Mutating a minibinder against a Motilimonas DUF6572 protein

The site on this DUF6572 domain-containing protein from Motilimonas poses a mixed chemical problem. It offers a β-strand with backbone groups available for hydrogen bonding, a patch of leucines and isoleucines, and several nearby carboxylates. A binder has to cover the nonpolar surface while making up for the water it strips from polar groups.

Target sequence: MSIEQIDQIDLISIDQANETLVLTILDTLPWDDEDVHLFALQCKINKYLDFIKTGEVYQAEPEAQGMRMAIELICKYRPHQAATEFLAKVETMLYDDTRVKFNYGPNLSTGYLDADS

Starting binder, 73 residues: NFEILSPEEFLRRVSEYKMIISRIASLAKEGDKREAIREVKQMLLEVLKNKEMLKVFEELLNENFPKYKFRIF

Modelled complex:
Amino acid sequence: MSIEQIDQIDLISIDQANETLVLTILDTLPWDDEDVHLFALQCKINKYLDFIKTGEVYQAEPEAQGMRMAIELICKYRPHQAATEFLAKVETMLYDDTRVKFNYGPNLSTGYLDADS
Amino acid sequence: NFEILSPEEFLRRVSEYKMIISRIASLAKEGDKREAIREVKQMLLEVLKNKEMLKVFEELLNENFPKYKFRIF
């Protein structure tokens, strides 16, 4: 499982403090080809939105009824500036269109592997 | 893309992850669990190619953070 399987949910969990179901994307791709990578992310995010909209999320976790929804992206490799700008736009568009919160991390300065040899 | 581990290597990695996750969880205070959970989720990036290890991780996550009801697909 990983972002390469754009038709699959990777992980869900409950953030009880915020009454939010968190759907996590685990992204193992380096940023060598940002266009291909960002397209795969877009497809993956659309699958996650469909998982929510069809109600499959409530079959997977019945306690999610009435909770907020958040999609969380965890990248193995540090996104470059262009990718970060794209992800920030995704965050705004997702919330405006669907009220689904989008977070990406860990922080740009910690927790990533650099894509070098 | 699947990684095959010898039984010895599998058990060694399970022991290592158990210790690391238990320590992260024990150092987390009630208000700090979101950061601890994110750190453990990042460790998953290392084991995505082994479905048996993913099952172990799901069990470890739920043992150490039982109210968060983790499900790995």

Structures and outcomes here are computed, not measured, with each change in binding reflecting how a structure prediction model judges that mutant's interface.

At the start, binder residues 68 to 71 form a strand that pairs with the target's strand around Ile12 and Ile14. The binder's second helix lies across target Leu11, Leu26 and Ile74. Every mutation is in the binder, and each mutant is built on and compared with the current lead, initially the starting sequence.

1. Due to Phe73Pro, the interaction is predicted to be reinforced. In the binder's terminal loop, Phe73 rests against target Ile9, Asp10 and Ile12 and forms a backbone hydrogen bond with Asp10. Proline, which has no amide hydrogen, gives up that bond but still covers both isoleucines. Elsewhere, binder Lys41 gains a hydrogen bond to target Ser13, and binder Arg71 a salt bridge to target Glu61. The backbone bond with target Ile14 passes from binder Tyr68 to Lys69, while binder Lys67 and Phe70 let go of target Gln16 and Leu11, respectively. A stiffer terminus may help the strand settle into this arrangement. The mutant becomes the current lead.

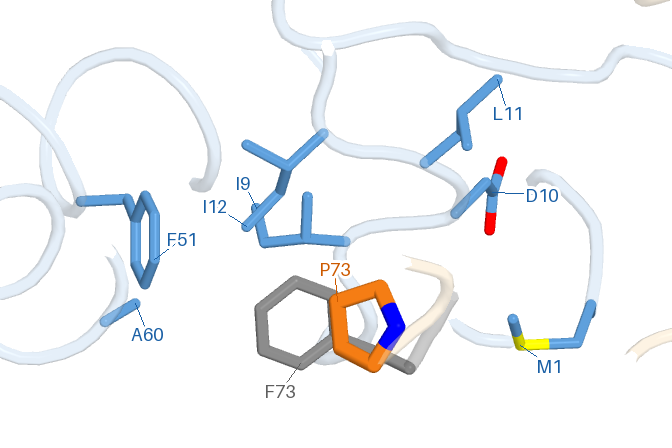
Phe73Pro near target Ile9, Asp10 and Ile12, with the old side chain in gray, the new one in orange and target residues in blue. Only one of the repeated predictions is pictured each time, with dashes for its possible hydrogen bonds; the discussion ignores those that don't recur across predictions.

2. Mutant: Arg38Glu + Lys69Phe; predicted classification: strongly affinity-reducing. Binder Arg38, on the second helix, only grazes target Glu72 and Ile74. Binder Lys69, on the strand, lies against target Ile14 and forms salt bridges with target Glu61 and Glu63. The model cannot place the mutant reliably, so its contacts are unknown. Removing two positive charges and adding a negative one plausibly suits this acidic surface poorly, though the two effects cannot be separated.

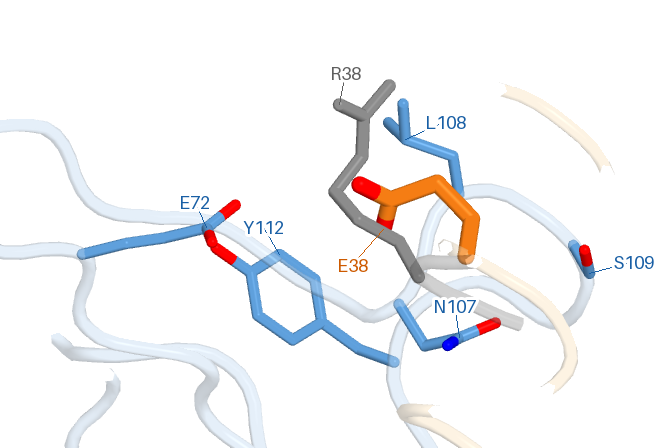
Arg38Glu, with target Glu72, Asn107 and Tyr112.

3. For the Lys69Ser + Phe70Tyr variant, the computed verdict is severely detrimental. Serine is uncharged and too short to take over the lysine's salt bridges. Tyrosine adds a hydroxyl to the neighboring strand residue, whose ring lies against target Ser13. No dependable binding geometry emerges. The loss of Lys69 is shared with the previous mutant, which makes it a suspect, but the tyrosine could also contribute.

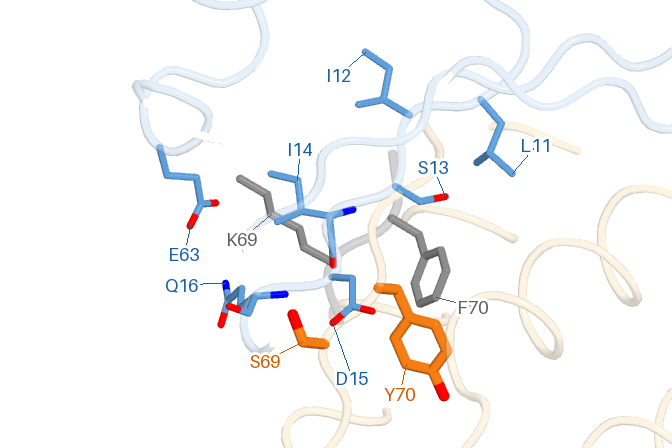
Lys69Ser + Phe70Tyr laid onto the earlier design's pose, with target Ser13, Ile14 and Glu63.

4. The Lys41His + Leu45Ile form of the binder is expected to grip the target far less tightly. From the second helix, Lys41 lays its hydrocarbon stem on target Leu11 and Ile74, while its amine reaches target Ser13 and Glu72. Histidine, shorter and mostly neutral, keeps only Ile74. One turn along, Leu45 touches target Leu26 and Lys76, whereas the β-branched isoleucine trades Leu26 for Thr28. Binder Arg71 also loses its salt bridge to target Glu61. Either mutation could account for the decline.

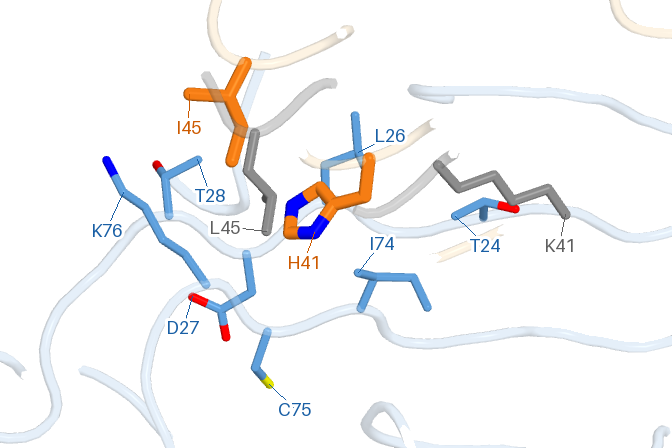
Lys41His + Leu45Ile, with target Leu26, Thr28, Ile74 and Lys76.

5. Due to Leu44Phe, the modelled interaction is badly undermined. Leu44, also on the second helix, contacts target Leu26, and phenylalanine reaches target Leu11 as well. The binder's strand, however, reverts toward its starting arrangement: Lys69 loses its backbone bond and packing with target Ile14, while Tyr68 bonds to that residue again and Lys67 to target Gln16. A rigid ring may be awkward to fit here, unsettling the strand even as it covers more nonpolar surface.

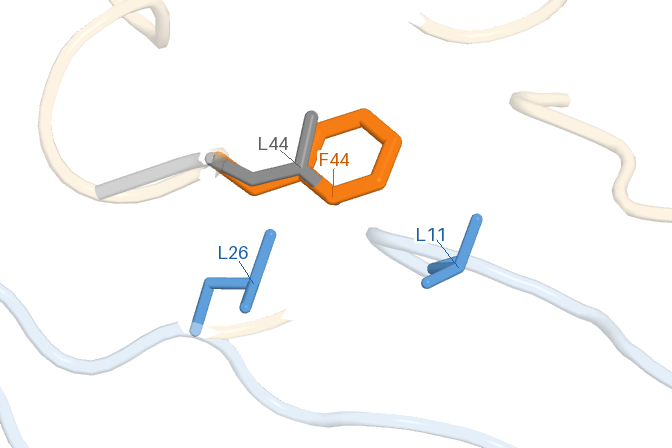
Leu44Phe, with target Leu11 and Leu26.

6. Mutant: Arg34Pro + Leu48Ala; predicted classification: affinity-neutral. Arg34, early in the second helix, just brushes target Asp15, and proline makes no lasting contact. In the loop after that helix, Leu48 touches target Met1 and Leu26, while alanine keeps only Met1. Binder Leu44 picks up target Leu11, and binder Lys67 a backbone bond with target Gln16, but binder Lys49 comes close to the like charge of target Lys76. Either the two original side chains matter little or these shifts cancel. The current lead stays.

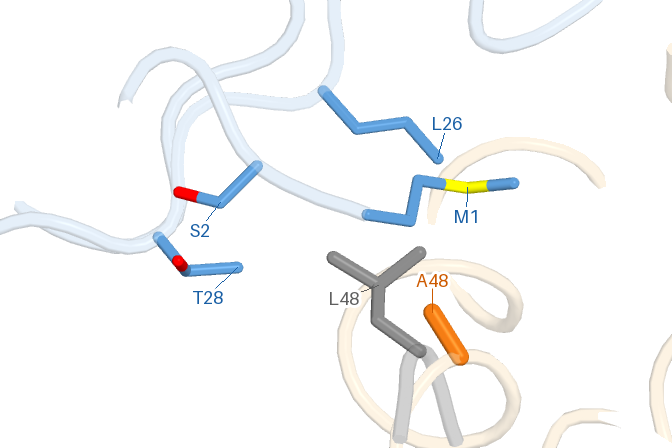
Leu48Ala, with target Met1, Leu26 and Thr28.

7. The computed verdict on the Arg71Glu variant is heavily detrimental. Arg71 ties the binder's strand down twice, through a backbone hydrogen bond with target Ile12 and a salt bridge with target Glu61. Glutamate holds no stable contact, the binder shifts position, and binder Lys69 loses its salt bridge to target Glu63. As this is the only mutation, the loss traces to position 71, probably because attraction to Glu61 turns into repulsion.

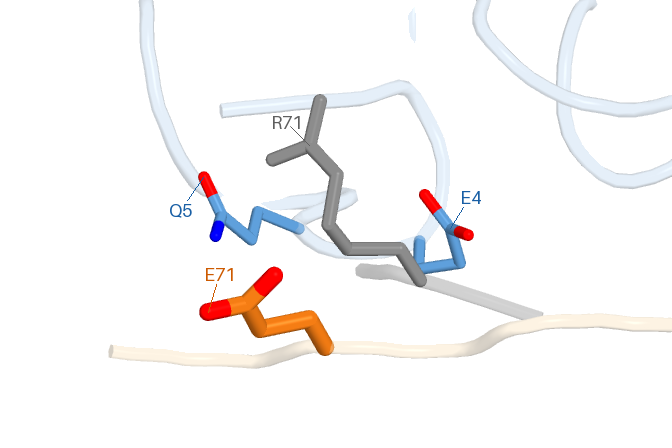
Arg71Glu, with the old binder laid onto the new pose and target Glu4 and Gln5 drawn.

8. The Leu45Glu form is predicted to hold the target much less tightly. Binder Leu45 sits against target Leu26 and Lys76. Although a glutamate might in principle pair with that lysine, the model finds no convincing complex. The likely reason is the cost of dehydrating a carboxylate beside Leu26, together with the loss of leucine's nonpolar packing.

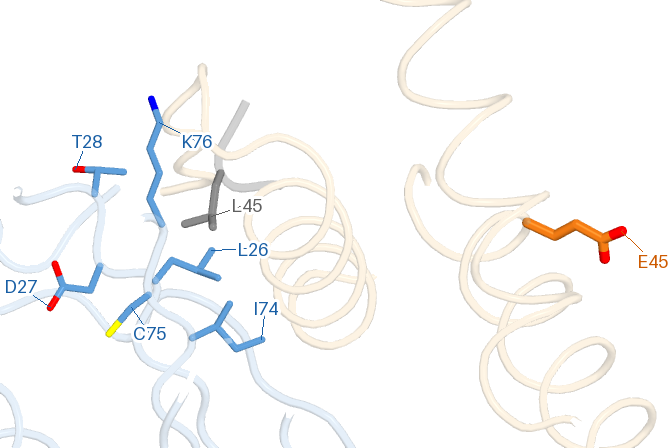
Leu45Glu laid onto the earlier design's pose, with target Leu26, Ile74 and Lys76.

9. With Arg38His, the predicted interaction is essentially undisturbed. Where the arginine only skims target Glu72 and Ile74, histidine settles against target Ile74, Pro106 and Asn107 and hydrogen-bonds to Asn107. The new contacts bring no clear advantage, perhaps because they lie at the rim, where water competes well. Position 38 apparently does not require a positive charge. The mutation is not carried forward.

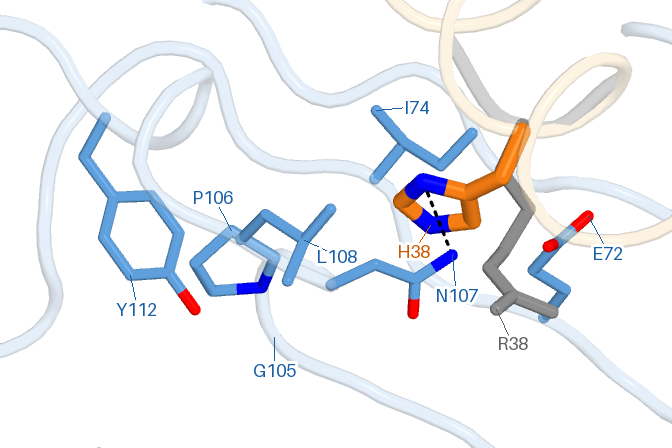
Arg38His, with target Glu72, Ile74, Pro106 and Asn107.

10. Mutant: Phe70Asn + Arg71Gln; predicted classification: sharply affinity-reducing. Two strand residues become neutral amides, removing the ring that covers target Ser13 and the charge that pairs with target Glu61. The complex can no longer be modelled with confidence. The result fits a need for arginine at 71, but asparagine is a poor strand former and could be harmful in its own right.

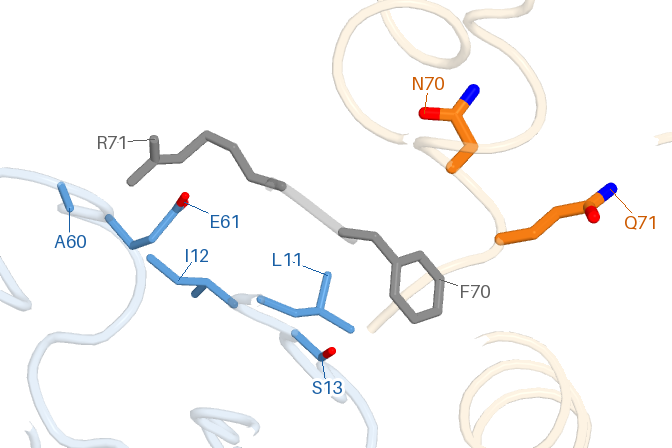
Phe70Asn + Arg71Gln laid onto the earlier design's pose, with target Ile12, Ser13 and Glu61.

11. For the Arg34Lys variant, the computed verdict is inconsequential. Lysine turns the arginine's glancing contact with target Asp15 into a salt bridge. An exposed ion pair often gains little over two separately hydrated charges, which may be the case here. Along with mutant 6, this suggests that position 34 is permissive. The current lead keeps its arginine.

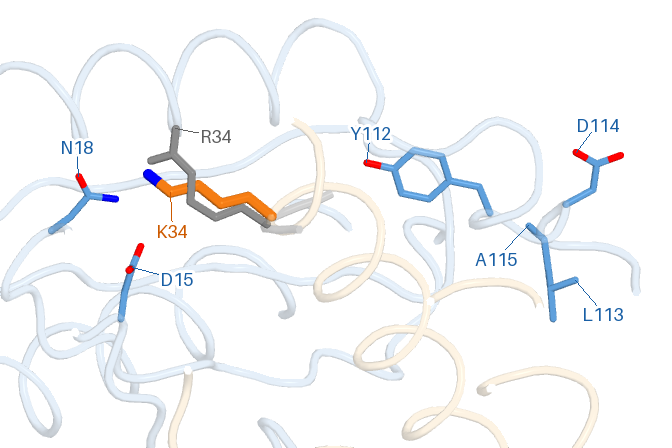
Arg34Lys, with target Asp15, Asn18 and Leu113.

12. The Lys41Thr + Ile72Tyr form is expected to grip the target far more weakly. Threonine lacks the length and charge with which binder Lys41 spans target Leu11, Ser13, Glu72 and Ile74. Tyrosine puts a larger ring in the terminal loop, where binder Ile72 touches target Met1. The model gives no trustworthy placement. Both mutants lacking Lys41 fare badly, which points to that residue, although each carries a second mutation.

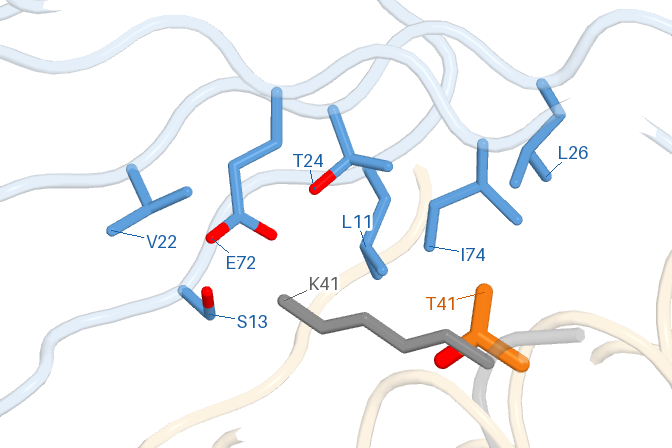
Lys41Thr, with target Leu11, Ser13, Glu72 and Ile74.

13. Due to Tyr68Leu, the computed interaction is greatly weakened. Tyr68, at the start of the binder's strand, rests against target Asp15. Leucine drops that contact and takes over the backbone bond with target Ile14 from binder Lys69. Lys69 also loses target Glu61, and binder Lys41 its hydrogen bond to target Ser13. Binder Leu44 and Phe70 both gain contact with target Leu11, evidently without making up the difference. A flat aromatic ring at 68 may help keep the strand seated.

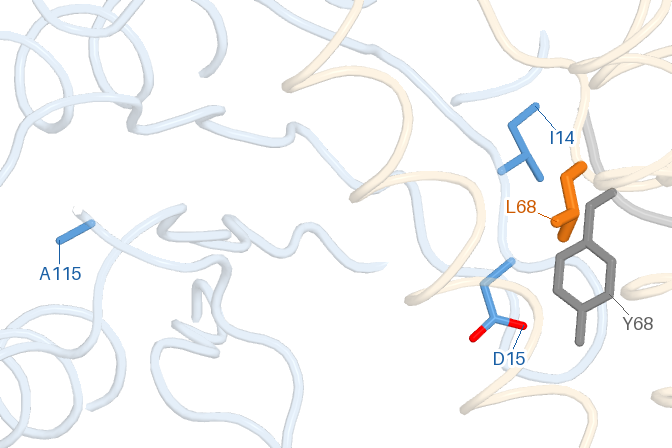
Tyr68Leu, with target Ile14 and Asp15.

14. Mutant: Lys69Leu + Pro73Leu; predicted classification: strongly affinity-reducing. Leu69 still touches target Ile14 but cannot form the salt bridges to target Glu61 and Glu63, and the backbone bond with Ile14 moves to binder Tyr68. Leu73 keeps target Ile9 and Ile12 covered and adds hydrogen bonds through its backbone to target Gln8 and Asp10. Those bonds do not rescue the mutant. Nonpolar contact alone seems insufficient at 69, though losing the proline may also cost something.

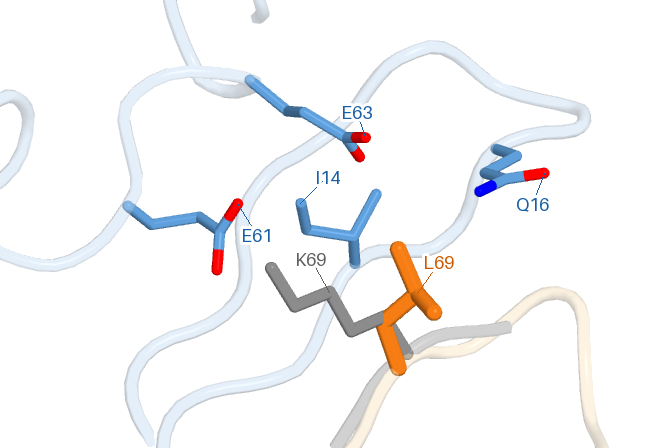
Lys69Leu, with target Ile14, Glu61 and Glu63.

15. For the Leu48Ala + Tyr68Phe variant, the computed verdict is beneficial. Ala48 withdraws from target Met1 and Leu26, Phe68 keeps the ring against target Asp15, and binder Leu45 gains contact with target Ile74. The tyrosine hydroxyl appears dispensable, and a smaller residue at 48 may let the helix settle differently. The contacts explain the gain only in part, and neither mutation is tested alone; Leu48Ala also appears in the neutral mutant 6. Both join Phe73Pro in the current lead.

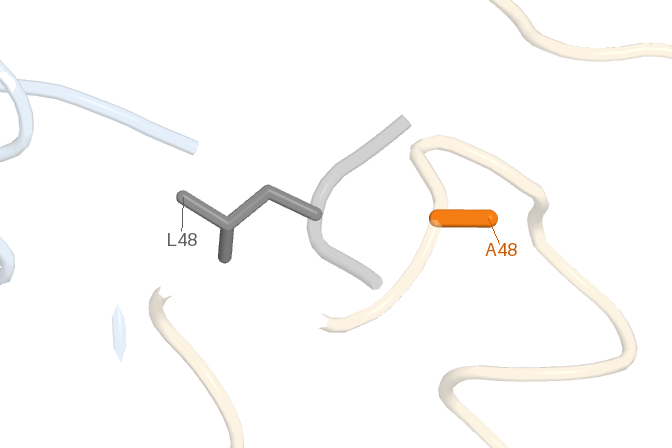
Leu48Ala, with the old binder laid onto the new pose and no target residue near enough to draw.

16. The Leu44Met form is predicted to grip the target about as tightly as the current lead. Methionine keeps target Leu26 and adds target Leu11. Binder Lys41 gains a hydrogen bond to target Thr24, while binder Glu46 loses a salt bridge to target Lys76. Phenylalanine reaches the same two leucines in mutant 5, so the contrast may come from methionine's slimmer, more flexible chain. Leu44 is retained.

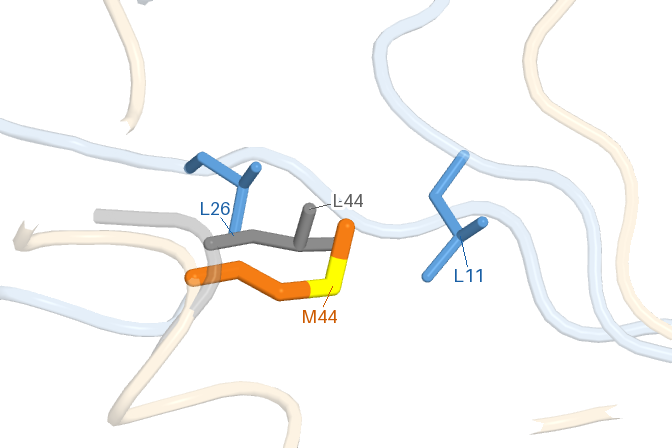
Leu44Met, with target Leu11 and Leu26.

17. Due to Leu54Arg + Arg71Glu, the predicted interaction is severely undermined. Leu54, on the binder's third helix, makes a nonpolar contact with target Met1 and is replaced by a charged residue. Glu71 again removes the partner of target Glu61. No reliable complex is obtained. Since Arg71Glu is very damaging alone in mutant 7, little can be inferred about position 54, except that arginine there does not compensate.

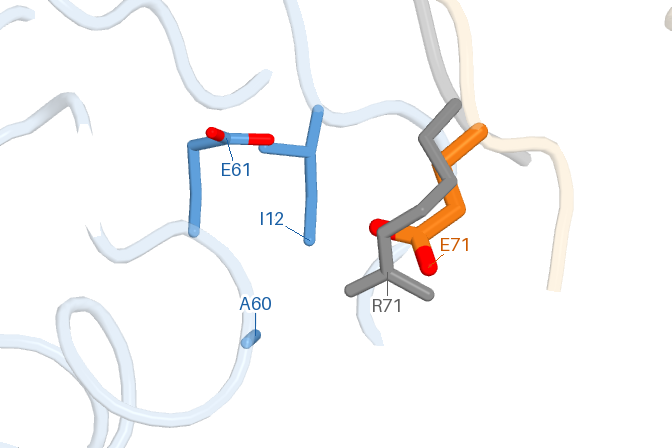
Arg71Glu, with target Ile12, Ala60 and Glu61.

The best design overall is mutant 15, which carries Leu48Ala + Tyr68Phe + Phe73Pro. It is predicted to bind better than the starting design, and its interface is modelled with confidence.

Final binder: NFEILSPEEFLRRVSEYKMIISRIASLAKEGDKREAIREVKQMLLEVAKNKEMLKVFEELLNENFPKFKFRIP

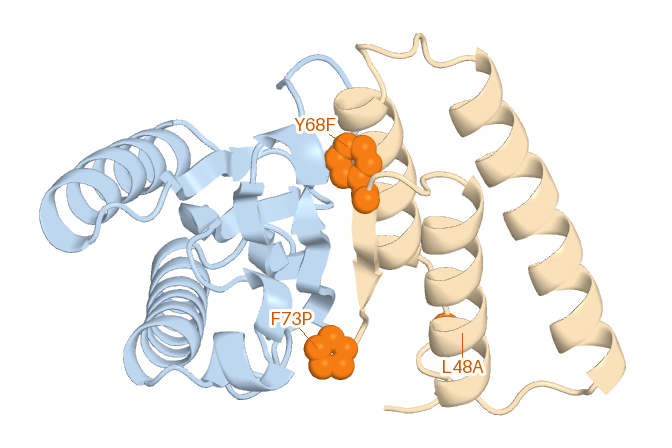
The whole final complex, with the target in pale blue, the binder in pale orange and the side chains that differ from the start as orange spheres.

The predictions favor a binder whose strand pairs with target Ile12 and Ile14 and presents long, positive side chains to target Glu61 and Glu63. The evidence is direct for binder Arg71 and comes from double mutants for Lys69. They also favor an aromatic ring at binder position 68, against target Asp15, and proline at 73, over target Ile9 and Ile12. Phe70 is best kept, though it is never changed alone.

On the binder's second helix, the preferred arrangement has Lys41 reaching across the nonpolar patch to target Ser13 and Glu72, leucine or methionine at 44, and leucine at 45 against target Leu26. Position 48 can be small, and the rim positions 34 and 38 tolerate some change. The predictions disfavor acids at 45 and 71, phenylalanine at 44, leucine at 68, and mutants that give up Lys41 or Lys69. Additional contacts seem to be worth little at the rim, and poor compensation when the strand's pairing and salt bridges are disturbed.